# Substitutions in a minibinder against a PD-(D/E)XK endonuclease-like protein

The target was a PD-(D/E)XK endonuclease-like domain-containing protein from a Gemmatimonadota bacterium.

Target sequence: MGRLIGEFRGWLQAEPIRKVLSREAHSSEPNTVVRVENELPFVRRLTGEIQEGFIDRLVLVQHDGRVVRAEILDFKTDSIEAADAASLTARTEYYRPQIAAYRSVVREQYGLAENDVSGKLVFLGAGVVREVVPGR

Starting binder sequence: QEELADFEDEFYGEQARILFARLIAREAGTLTPRQQRKQEQLRRLKARLLSSSDEDGDEVYIAESSSQ

The two are predicted to dock like this:
Amino acid sequence: MGRLIGEFRGWLQAEPIRKVLSREAHSSEPNTVVRVENELPFVRRLTGEIQEGFIDRLVLVQHDGRVVRAEILDFKTDSIEAADAASLTARTEYYRPQIAAYRSVVREQYGLAENDVSGKLVFLGAGVVREVVPGR
Amino acid sequence: QEELADFEDEFYGEQARILFARLIAREAGTLTPRQQRKQEQLRRLKARLLSSSDEDGDEVYIAESSSQ
Repeated sequence: MGRLIGEFRGWLQAEPIRKVLSREAHSSEPNTVVRVENELPFVRRLTGEIQEGFIDRLVLVQHDGRVVRAEILDFKTDSIEAADAASLTARTEYYRPQIAAYRSVVREQYGLAENDVSGKLVFLGAGVVREVVPGR
Repeated sequence: QEELADFEDEFYGEQARILFARLIAREAGTLTPRQQRKQEQLRRLKARLLSSSDEDGDEVYIAESSSQ
């Protein structure tokens, strides 16, 4: 349907969206490989609980075959027509626990420090990317 | 044309195709075939976790698509 194609093209025309999806955003250094996992299933055991889910997109930067950085992207298709800063901030805070869980999974899996893993919310309707800073 | 440039990069193009498929499936109220496969992978990971020894430590299993 033409409406769906139009909506999809609108998502990808926003510069912040195109930038965060490009390989060049993650590395141009020698001896590095940038690879990606999309819709990545995970499970983890915590005390008295099993957590499970999917990471929408996980970008892994490898140096000499070792993962040294990771970026978590989570795509939200919410209909936010205006980039209202208060609304985006509230939504970012609403999703913070989810991103923190993904970050914890990735850190444990690859042995990464807190500052080596970034988490970002991609608000497709608003054409905006918001980083979720850890420990805030 | 922007469409050709957008899909030439396998890194970018794969995610774009996934997002489009999700948009179509959202309108239809269904899962994509890829989402169905990912759900099955999750079920297998969970079964693996449940069948492992009951370790007290935290365990993480993820279903990387090895780029071998």

Nothing was measured experimentally; all structures and effects on binding were computed predictions.

## Tyr12Asp

Replacing binder Tyr12 with aspartate left the mutant level in the prediction with the starting design, which remained the reference. The tyrosine, in the binder's first helix, had rested against target Leu21. Aspartate instead formed a salt bridge with target Arg57 and a main-chain hydrogen bond with Leu21, while neighboring binder Phe11 lost some packing. These gains and losses may have canceled.

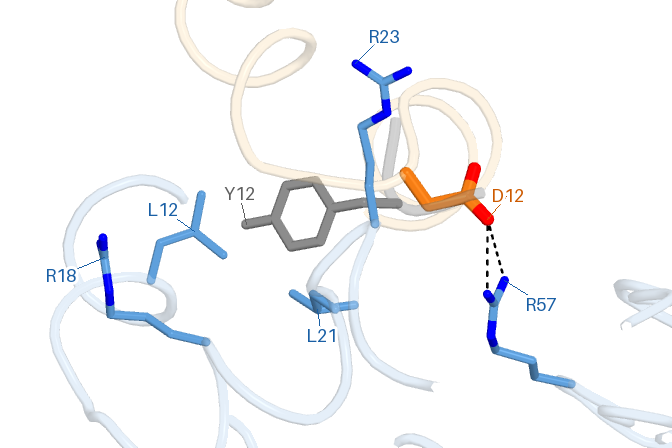
Tyr12Asp, with the old side chain in gray, the new one in orange, and target Leu12, Arg18, Leu21, Arg23 and Arg57 in blue. Only one of the repeated predictions is pictured each time, with dashes for its possible hydrogen bonds; only those that persist from model to model count as bonds in the text.

## Gln39Phe

The Gln39Phe mutant came out neither ahead nor behind and was not kept. At this position in the second helix, both glutamine and phenylalanine lay against target Phe54. Pairing aromatic rings can be favorable, but here it brought no evident advantage over the existing contact.

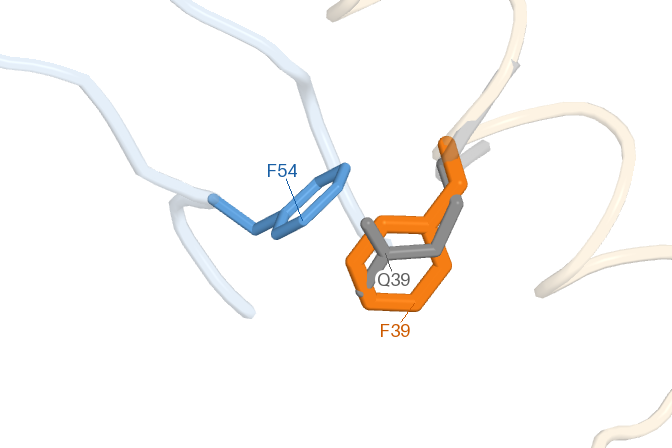
Gln39Phe beside target Phe54.

## Ala16Gly, Ile18Pro and Leu50Ile

Together, Ala16Gly, Ile18Pro and Leu50Ile made no appreciable difference to the prediction, so the reference stood. Binder position 16 only grazed target Phe8 in either form, and position 50 kept its contact with target Ile50. Proline at 18 retained target Asn38 but exchanged Glu39 for Arg57 and Phe75. Glycine and proline usually destabilize helices; a new salt bridge from binder Glu14 to target Arg23 may have helped offset any such cost.

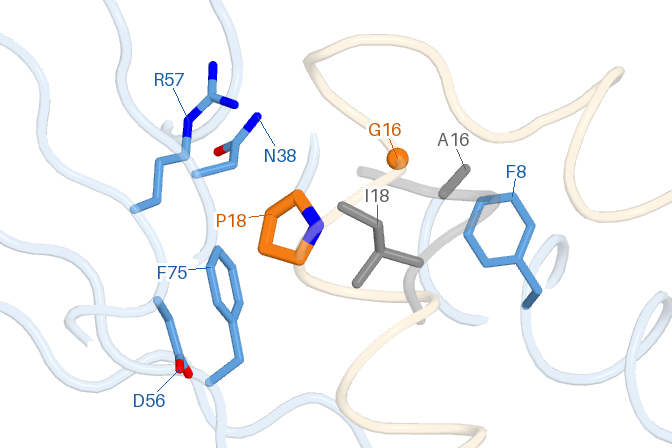
Ile18Pro and Ala16Gly near target Phe8, Asn38, Asp56, Arg57 and Phe75, with the old binder superimposed on the new pose.

## Tyr61Ser

Tyr61Ser roughly tied with the reference and was set aside. In the binder's strand, tyrosine had met target Val43 through both side-chain packing and a main-chain hydrogen bond. Serine preserved only the bond, suggesting that the ring was dispensable to this strand pairing.

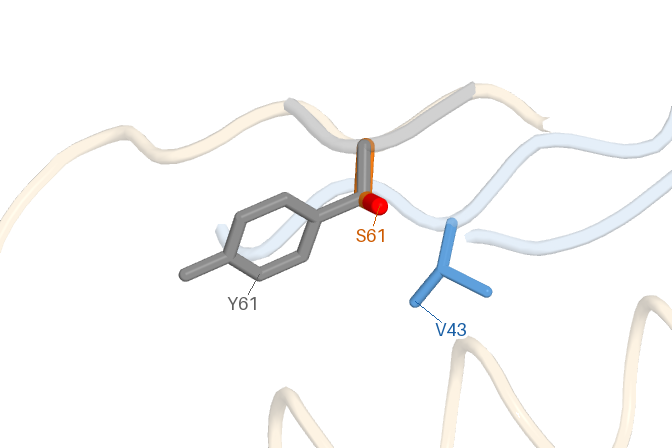
Tyr61Ser beside target Val43.

## Phe11Trp

The Phe11Trp mutant came out ahead in the prediction and became the reference. Phenylalanine, in the first helix, had occupied a broad site formed by target Leu21, Ser22, Arg23, His26, Val34, Val36, Arg57 and Val59. Tryptophan gave up Leu21, Ser22 and Arg57, kept the others and reached Arg35. Nearby, binder Tyr12 gained contacts with target Leu12 and Arg18, and binder Gln15 hydrogen-bonded to target Arg57. The larger indole may have suited the valine-rich surface while seating its neighbors more favorably.

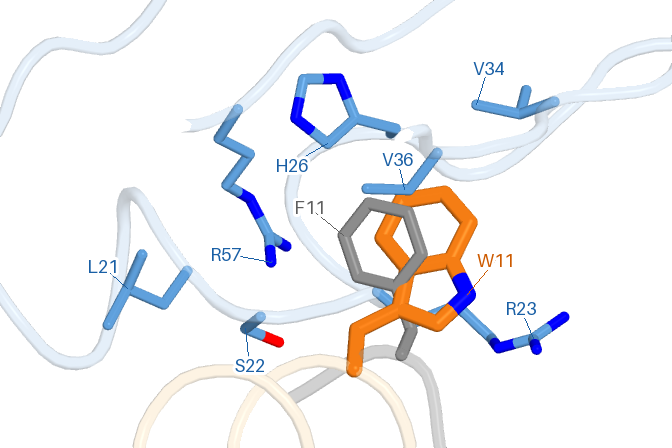
Phe11Trp among target Leu21, Ser22, Arg23, His26, Val34, Val36 and Arg57.

## Phe7Leu

With Phe7Leu, the prediction was essentially unchanged, and the reference was retained. The phenylalanine, in the binder's N-terminal loop, had touched target Leu12, whereas leucine found no lasting partner. That hydrophobic contact apparently contributed little.

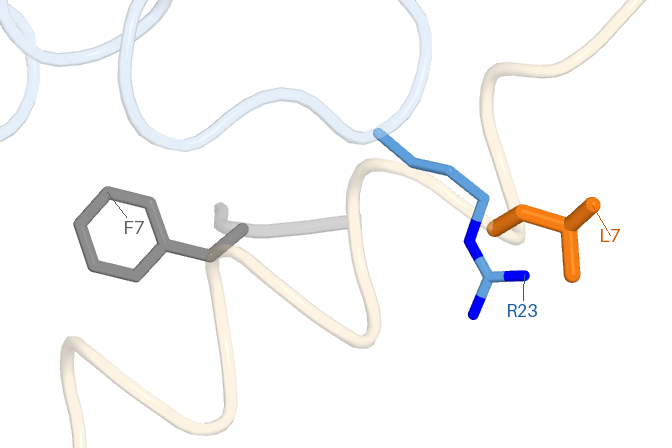
Phe7Leu and target Arg23, with the old binder overlaid on the new pose.

## Leu49Met

Leu49Met fell behind in the prediction and was discarded. From the second helix, leucine had nestled among target Val43, Arg44, Arg45 and Ile50, with a backbone hydrogen bond to Arg45. In the mutant the binder sat differently, and methionine met target Pro97 instead. Both side chains are hydrophobic, so leucine's branched shape may have been what held this part of the helix in place.

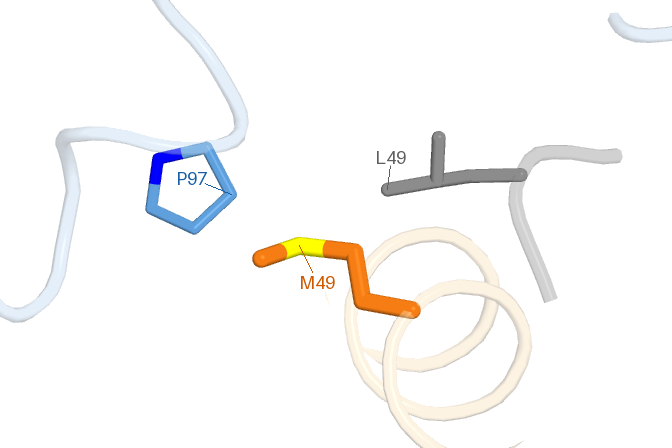
Leu49Met and target Pro97, with the old binder superimposed on the new pose.

## Gln15Met

Gln15Met put the mutant ahead in the prediction, and the substitution was carried forward. Glutamine, in the first helix, had contacted target Leu21, Arg57 and Phe75 and hydrogen-bonded to Arg57. Methionine lost that bond but kept the packing and added target Asn38, while binder Trp11 gained a backbone hydrogen bond to target Arg57. A flexible nonpolar side chain probably matched the leucine and phenylalanine surfaces better than an amide, which is costly to remove from water.

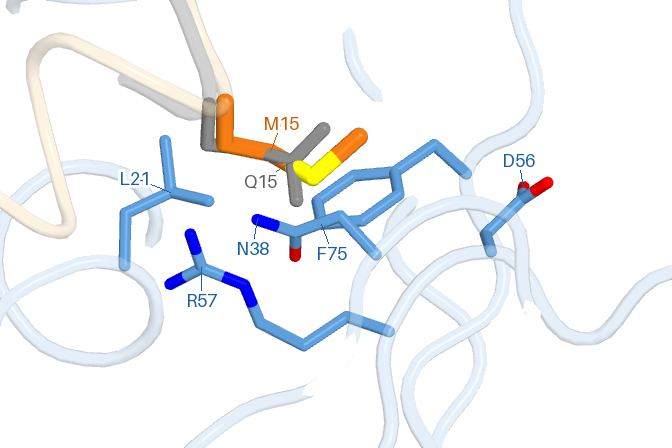
Gln15Met among target Leu21, Asn38, Asp56, Arg57 and Phe75.

## Glu14Ser, Ile18Val and Glu59Ala

The mutant combining Glu14Ser, Ile18Val and Glu59Ala came out behind and was dropped. Binder Ser14 still hydrogen-bonded to target Asn38, and Ala59 preserved the main-chain pairing with target Arg45. The shorter Val18 kept target Glu39 but lost Asn38, and binder Leu19 traded target Phe8 for Leu124. Looser packing along the first helix was one possible cause, although no single substitution could be blamed.

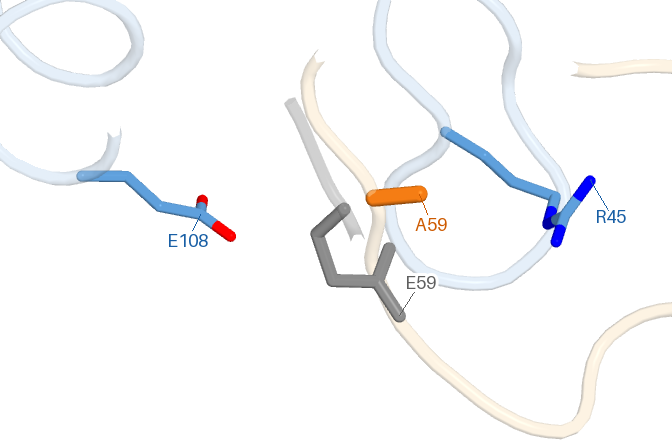
Glu59Ala with target Arg45 and Glu108.

## Tyr12Asn, Leu19His and Tyr61Met

Tyr12Asn, Leu19His and Tyr61Met left the mutant far behind in the prediction, and none was kept. Binder Asn12 replaced packing against target Leu12, Arg18 and Leu21 with hydrogen bonds to Arg57 and the Leu21 backbone. Binder His19 stayed against target Phe8 and Phe75 and also reached Asp56, while Met61 maintained the contacts with target Val43. Because positions 12 and 61 had tolerated other changes, suspicion fell on the polar histidine in an aromatic site, but its effect was not isolated.

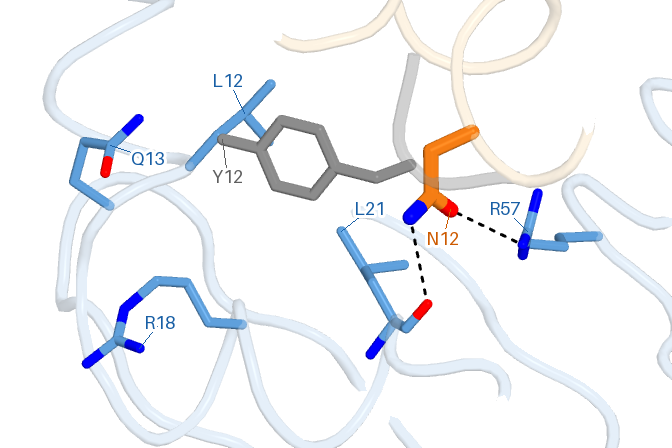
Tyr12Asn near target Leu12, Gln13, Arg18, Leu21 and Arg57.

## Leu49Ala

The prediction placed Leu49Ala behind the reference, which stayed as it was. Alanine sustained none of leucine's contacts with target Val43, Arg44, Arg45 and Ile50, and the binder again moved on the target. Since both a small side chain and a long, flexible one had displaced it, Leu49 appeared to be an anchor that depended on shape.

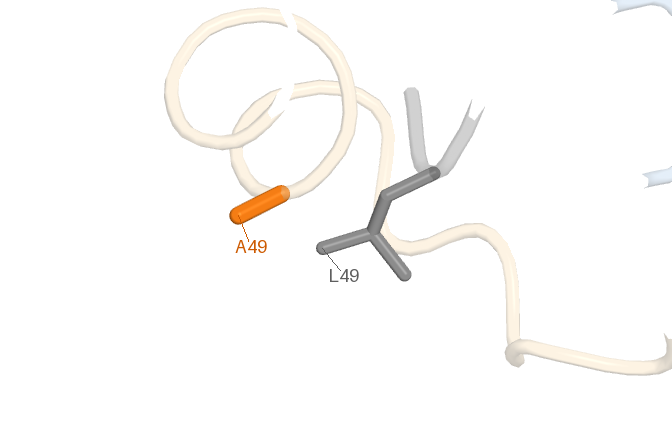
Leu49Ala, with the old binder overlaid on the new pose and no target residue near enough to draw.

## Glu27Trp, Leu50Asp and Val60Ala

Combining Glu27Trp, Leu50Asp and Val60Ala put the mutant behind by a large margin, and it was rejected. Binder Trp27 reached target Met1, where glutamate had lacked a stable partner. However, Asp50 only brushed target Ile50 and Arg45, and Ala60 in the binder's strand kept target Arg44 but lost Val105 and Glu108. Reduced nonpolar packing at either or both positions plausibly outweighed the new contact.

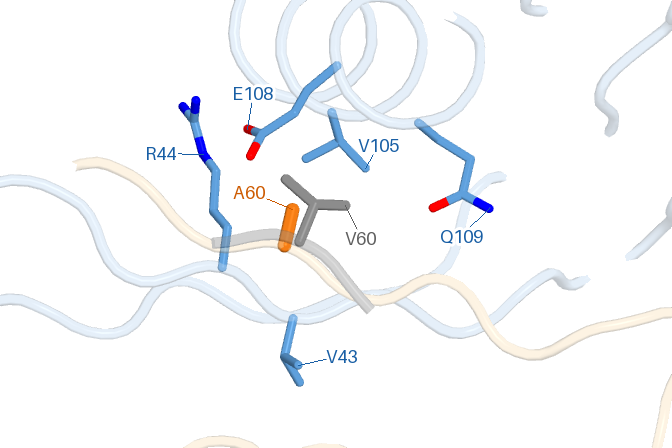
Val60Ala with target Val43, Arg44, Val105, Glu108 and Gln109.

## Arg26Ile, Lys46Arg and Leu49Phe

The Arg26Ile, Lys46Arg and Leu49Phe mutant finished behind in the prediction and was not adopted. Binder Ile26 lost the hydrogen bond to target Thr77, whereas Arg46 preserved the salt bridge to target Glu52. Binder Phe49 touched the same residues as leucine but lacked the backbone hydrogen bond to target Arg45. This fitted a preference for leucine's shape, though the accompanying substitutions left the cause uncertain.

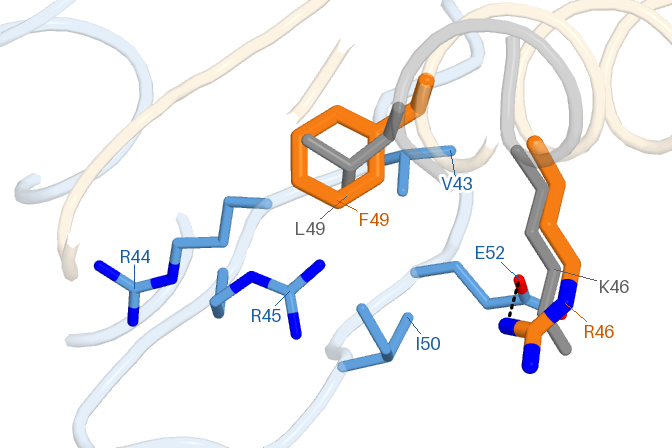
Leu49Phe and Lys46Arg with target Val43, Arg44, Arg45, Ile50 and Glu52.

## Glu27Arg, Val60Leu and Ser66Ala

With Glu27Arg, Val60Leu and Ser66Ala, the mutant came out ahead, and all three entered the reference. Binder Arg27 settled against target Leu4. Binder Leu60 kept valine's contacts with target Arg44, Val105 and Glu108 and extended to Gln109, while Ala66 gave up only a glancing contact with target Glu37. Fuller packing against the target helix at position 60 would agree with the earlier Ala60 mutant, but both results involved several substitutions.

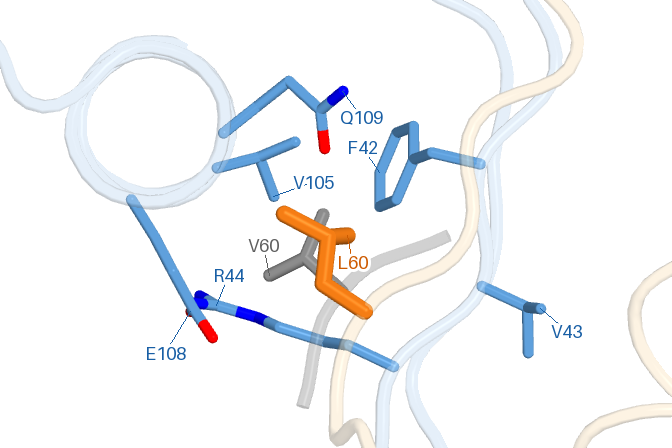
Val60Leu among target Phe42, Val43, Arg44, Val105, Glu108 and Gln109.

## Ala5Phe, Lys46Arg and Ser53Ala

Ala5Phe, Lys46Arg and Ser53Ala moved the design ahead in the prediction, giving a new reference. In the binder's N-terminal loop, Ala5 had made no persistent contact, but phenylalanine lay against target Ile5, Phe8 and Leu12. Binder Arg46 maintained the salt bridge with target Glu52, and position 53 had no regular partner before or after. Covering the hydrophobic face of the target's N-terminal helix was a plausible explanation, although Ala5Phe was not tested alone.

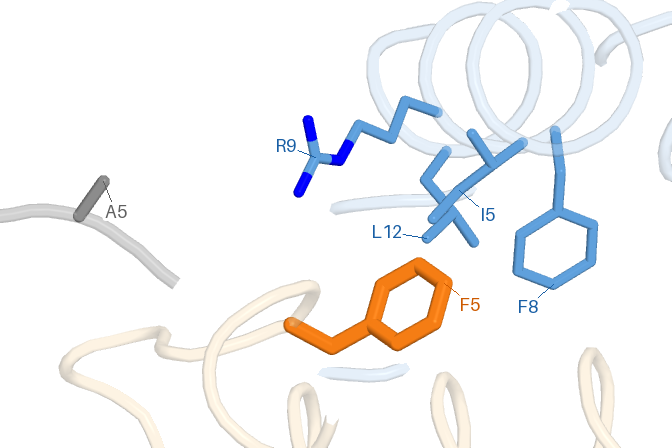
Ala5Phe with target Ile5, Phe8, Arg9 and Leu12, the old binder superimposed on the new pose.

## Arg22His, Lys38Asp and Ser65Lys

The mutant bearing Arg22His, Lys38Asp and Ser65Lys came out far behind and was discarded. Binder Arg22 had formed salt bridges with target Glu39 and Asp56; histidine offered only packing and a hydrogen bond to Glu39. Binder Asp38 lost target Pro41 and brought a negative charge near Glu39, while Lys65 retained only the backbone hydrogen bond to target Glu37. Removing positive charge and adding negative charge beside an acidic patch probably hurt, though the individual effects could not be separated.

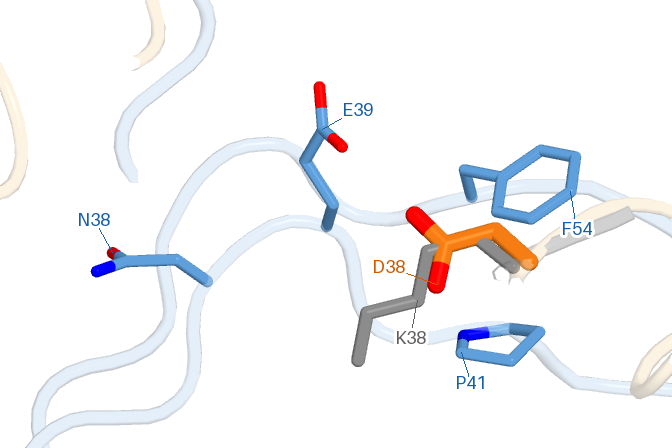
Lys38Asp near target Asn38, Glu39, Pro41 and Phe54.

## Arg27Lys, Gln39Lys and Gly57Val

Arg27Lys, Gln39Lys and Gly57Val left the prediction about even and were not carried forward. Binder Lys27 lost contact with target Leu4, Lys39 only skimmed target Phe54, and Val57 lost a backbone hydrogen bond to target Arg45. Either these contacts mattered little, or new packing between binder Asp58 and target Arg45 helped compensate.

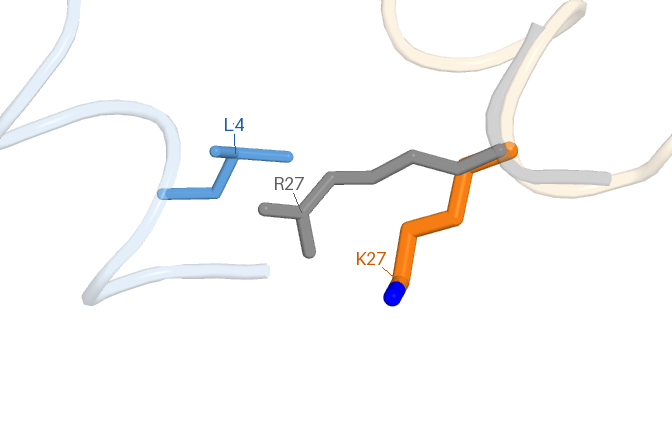
Arg27Lys with target Leu4.

## Arg26Glu

The charge reversal Arg26Glu came out on a par with the reference, which was retained. Glutamate lost arginine's hydrogen bond to target Thr77 and found no replacement. That bond seemed expendable, which pointed more toward Leu49Phe than Arg26Ile as the liability in the mutant containing both.

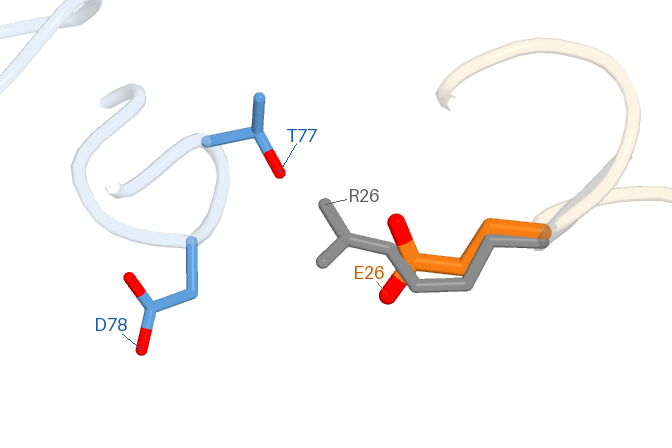
Arg26Glu with target Thr77 and Asp78.

## Tyr12Leu

The Tyr12Leu mutant was level in the prediction and was not kept. Leucine preserved the contact with target Leu21 but lost tyrosine's packing against target Arg18 and its hydrogen bond to the backbone of target Leu12. As with aspartate earlier, the result suggested that this position did not require an aromatic ring.

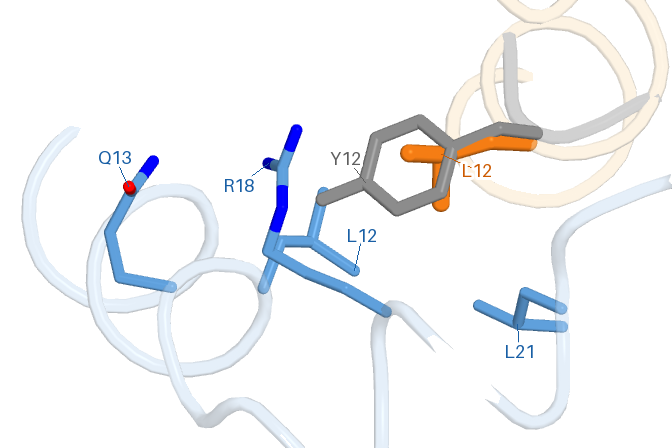
Tyr12Leu near target Leu12, Gln13, Arg18 and Leu21.

## The resulting design and the target's preferences

The best design was the reference established by Ala5Phe, Lys46Arg and Ser53Ala, which also carried Phe11Trp, Gln15Met, Glu27Arg, Val60Leu and Ser66Ala. It came out far ahead of the starting binder in the prediction, and its interface was modelled with confidence.

Final binder sequence: QEELFDFEDEWYGEMARILFARLIARRAGTLTPRQQRKQEQLRRLRARLLSSADEDGDELYIAESASQ

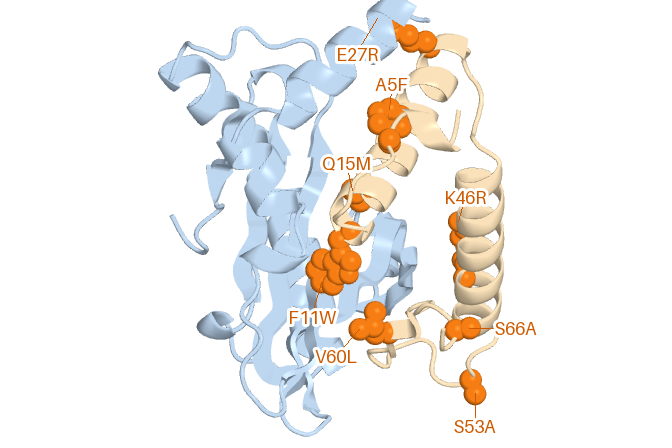
The final complex, with the target in pale blue, the binder in pale orange and side chains that differ from the start as orange spheres.

The predictions favored well-fitted nonpolar side chains at a few binder positions. Single substitutions gave the clearest evidence: tryptophan at 11 against target Val34, Val36 and Val59; methionine at 15 against target Leu21 and Phe75; and leucine at 49 against target Val43 and Ile50. Combined substitutions lent more tentative support to phenylalanine at 5 on the target's N-terminal helix, leucine at 19 beside target Phe8 and Phe75, and leucine at 60 beside target Val105.

Around these anchors, the favored designs kept positive side chains at binder positions 22 and 38 near the acidic patch of target Glu39 and Asp56, and at 46 opposite target Glu52. Binder residues 59, 61 and 63 paired through their backbones with target Arg45, Val43 and Pro41. Binder positions 7, 12, 26, 39 and 61 tolerated the single substitutions tried.

The predictions argued against replacing binder Leu49, even with another hydrophobic residue. Less directly, they disfavored a polar residue at 19, a smaller one at 60, aspartate at 50, and the loss or reversal of positive charge facing target Glu39.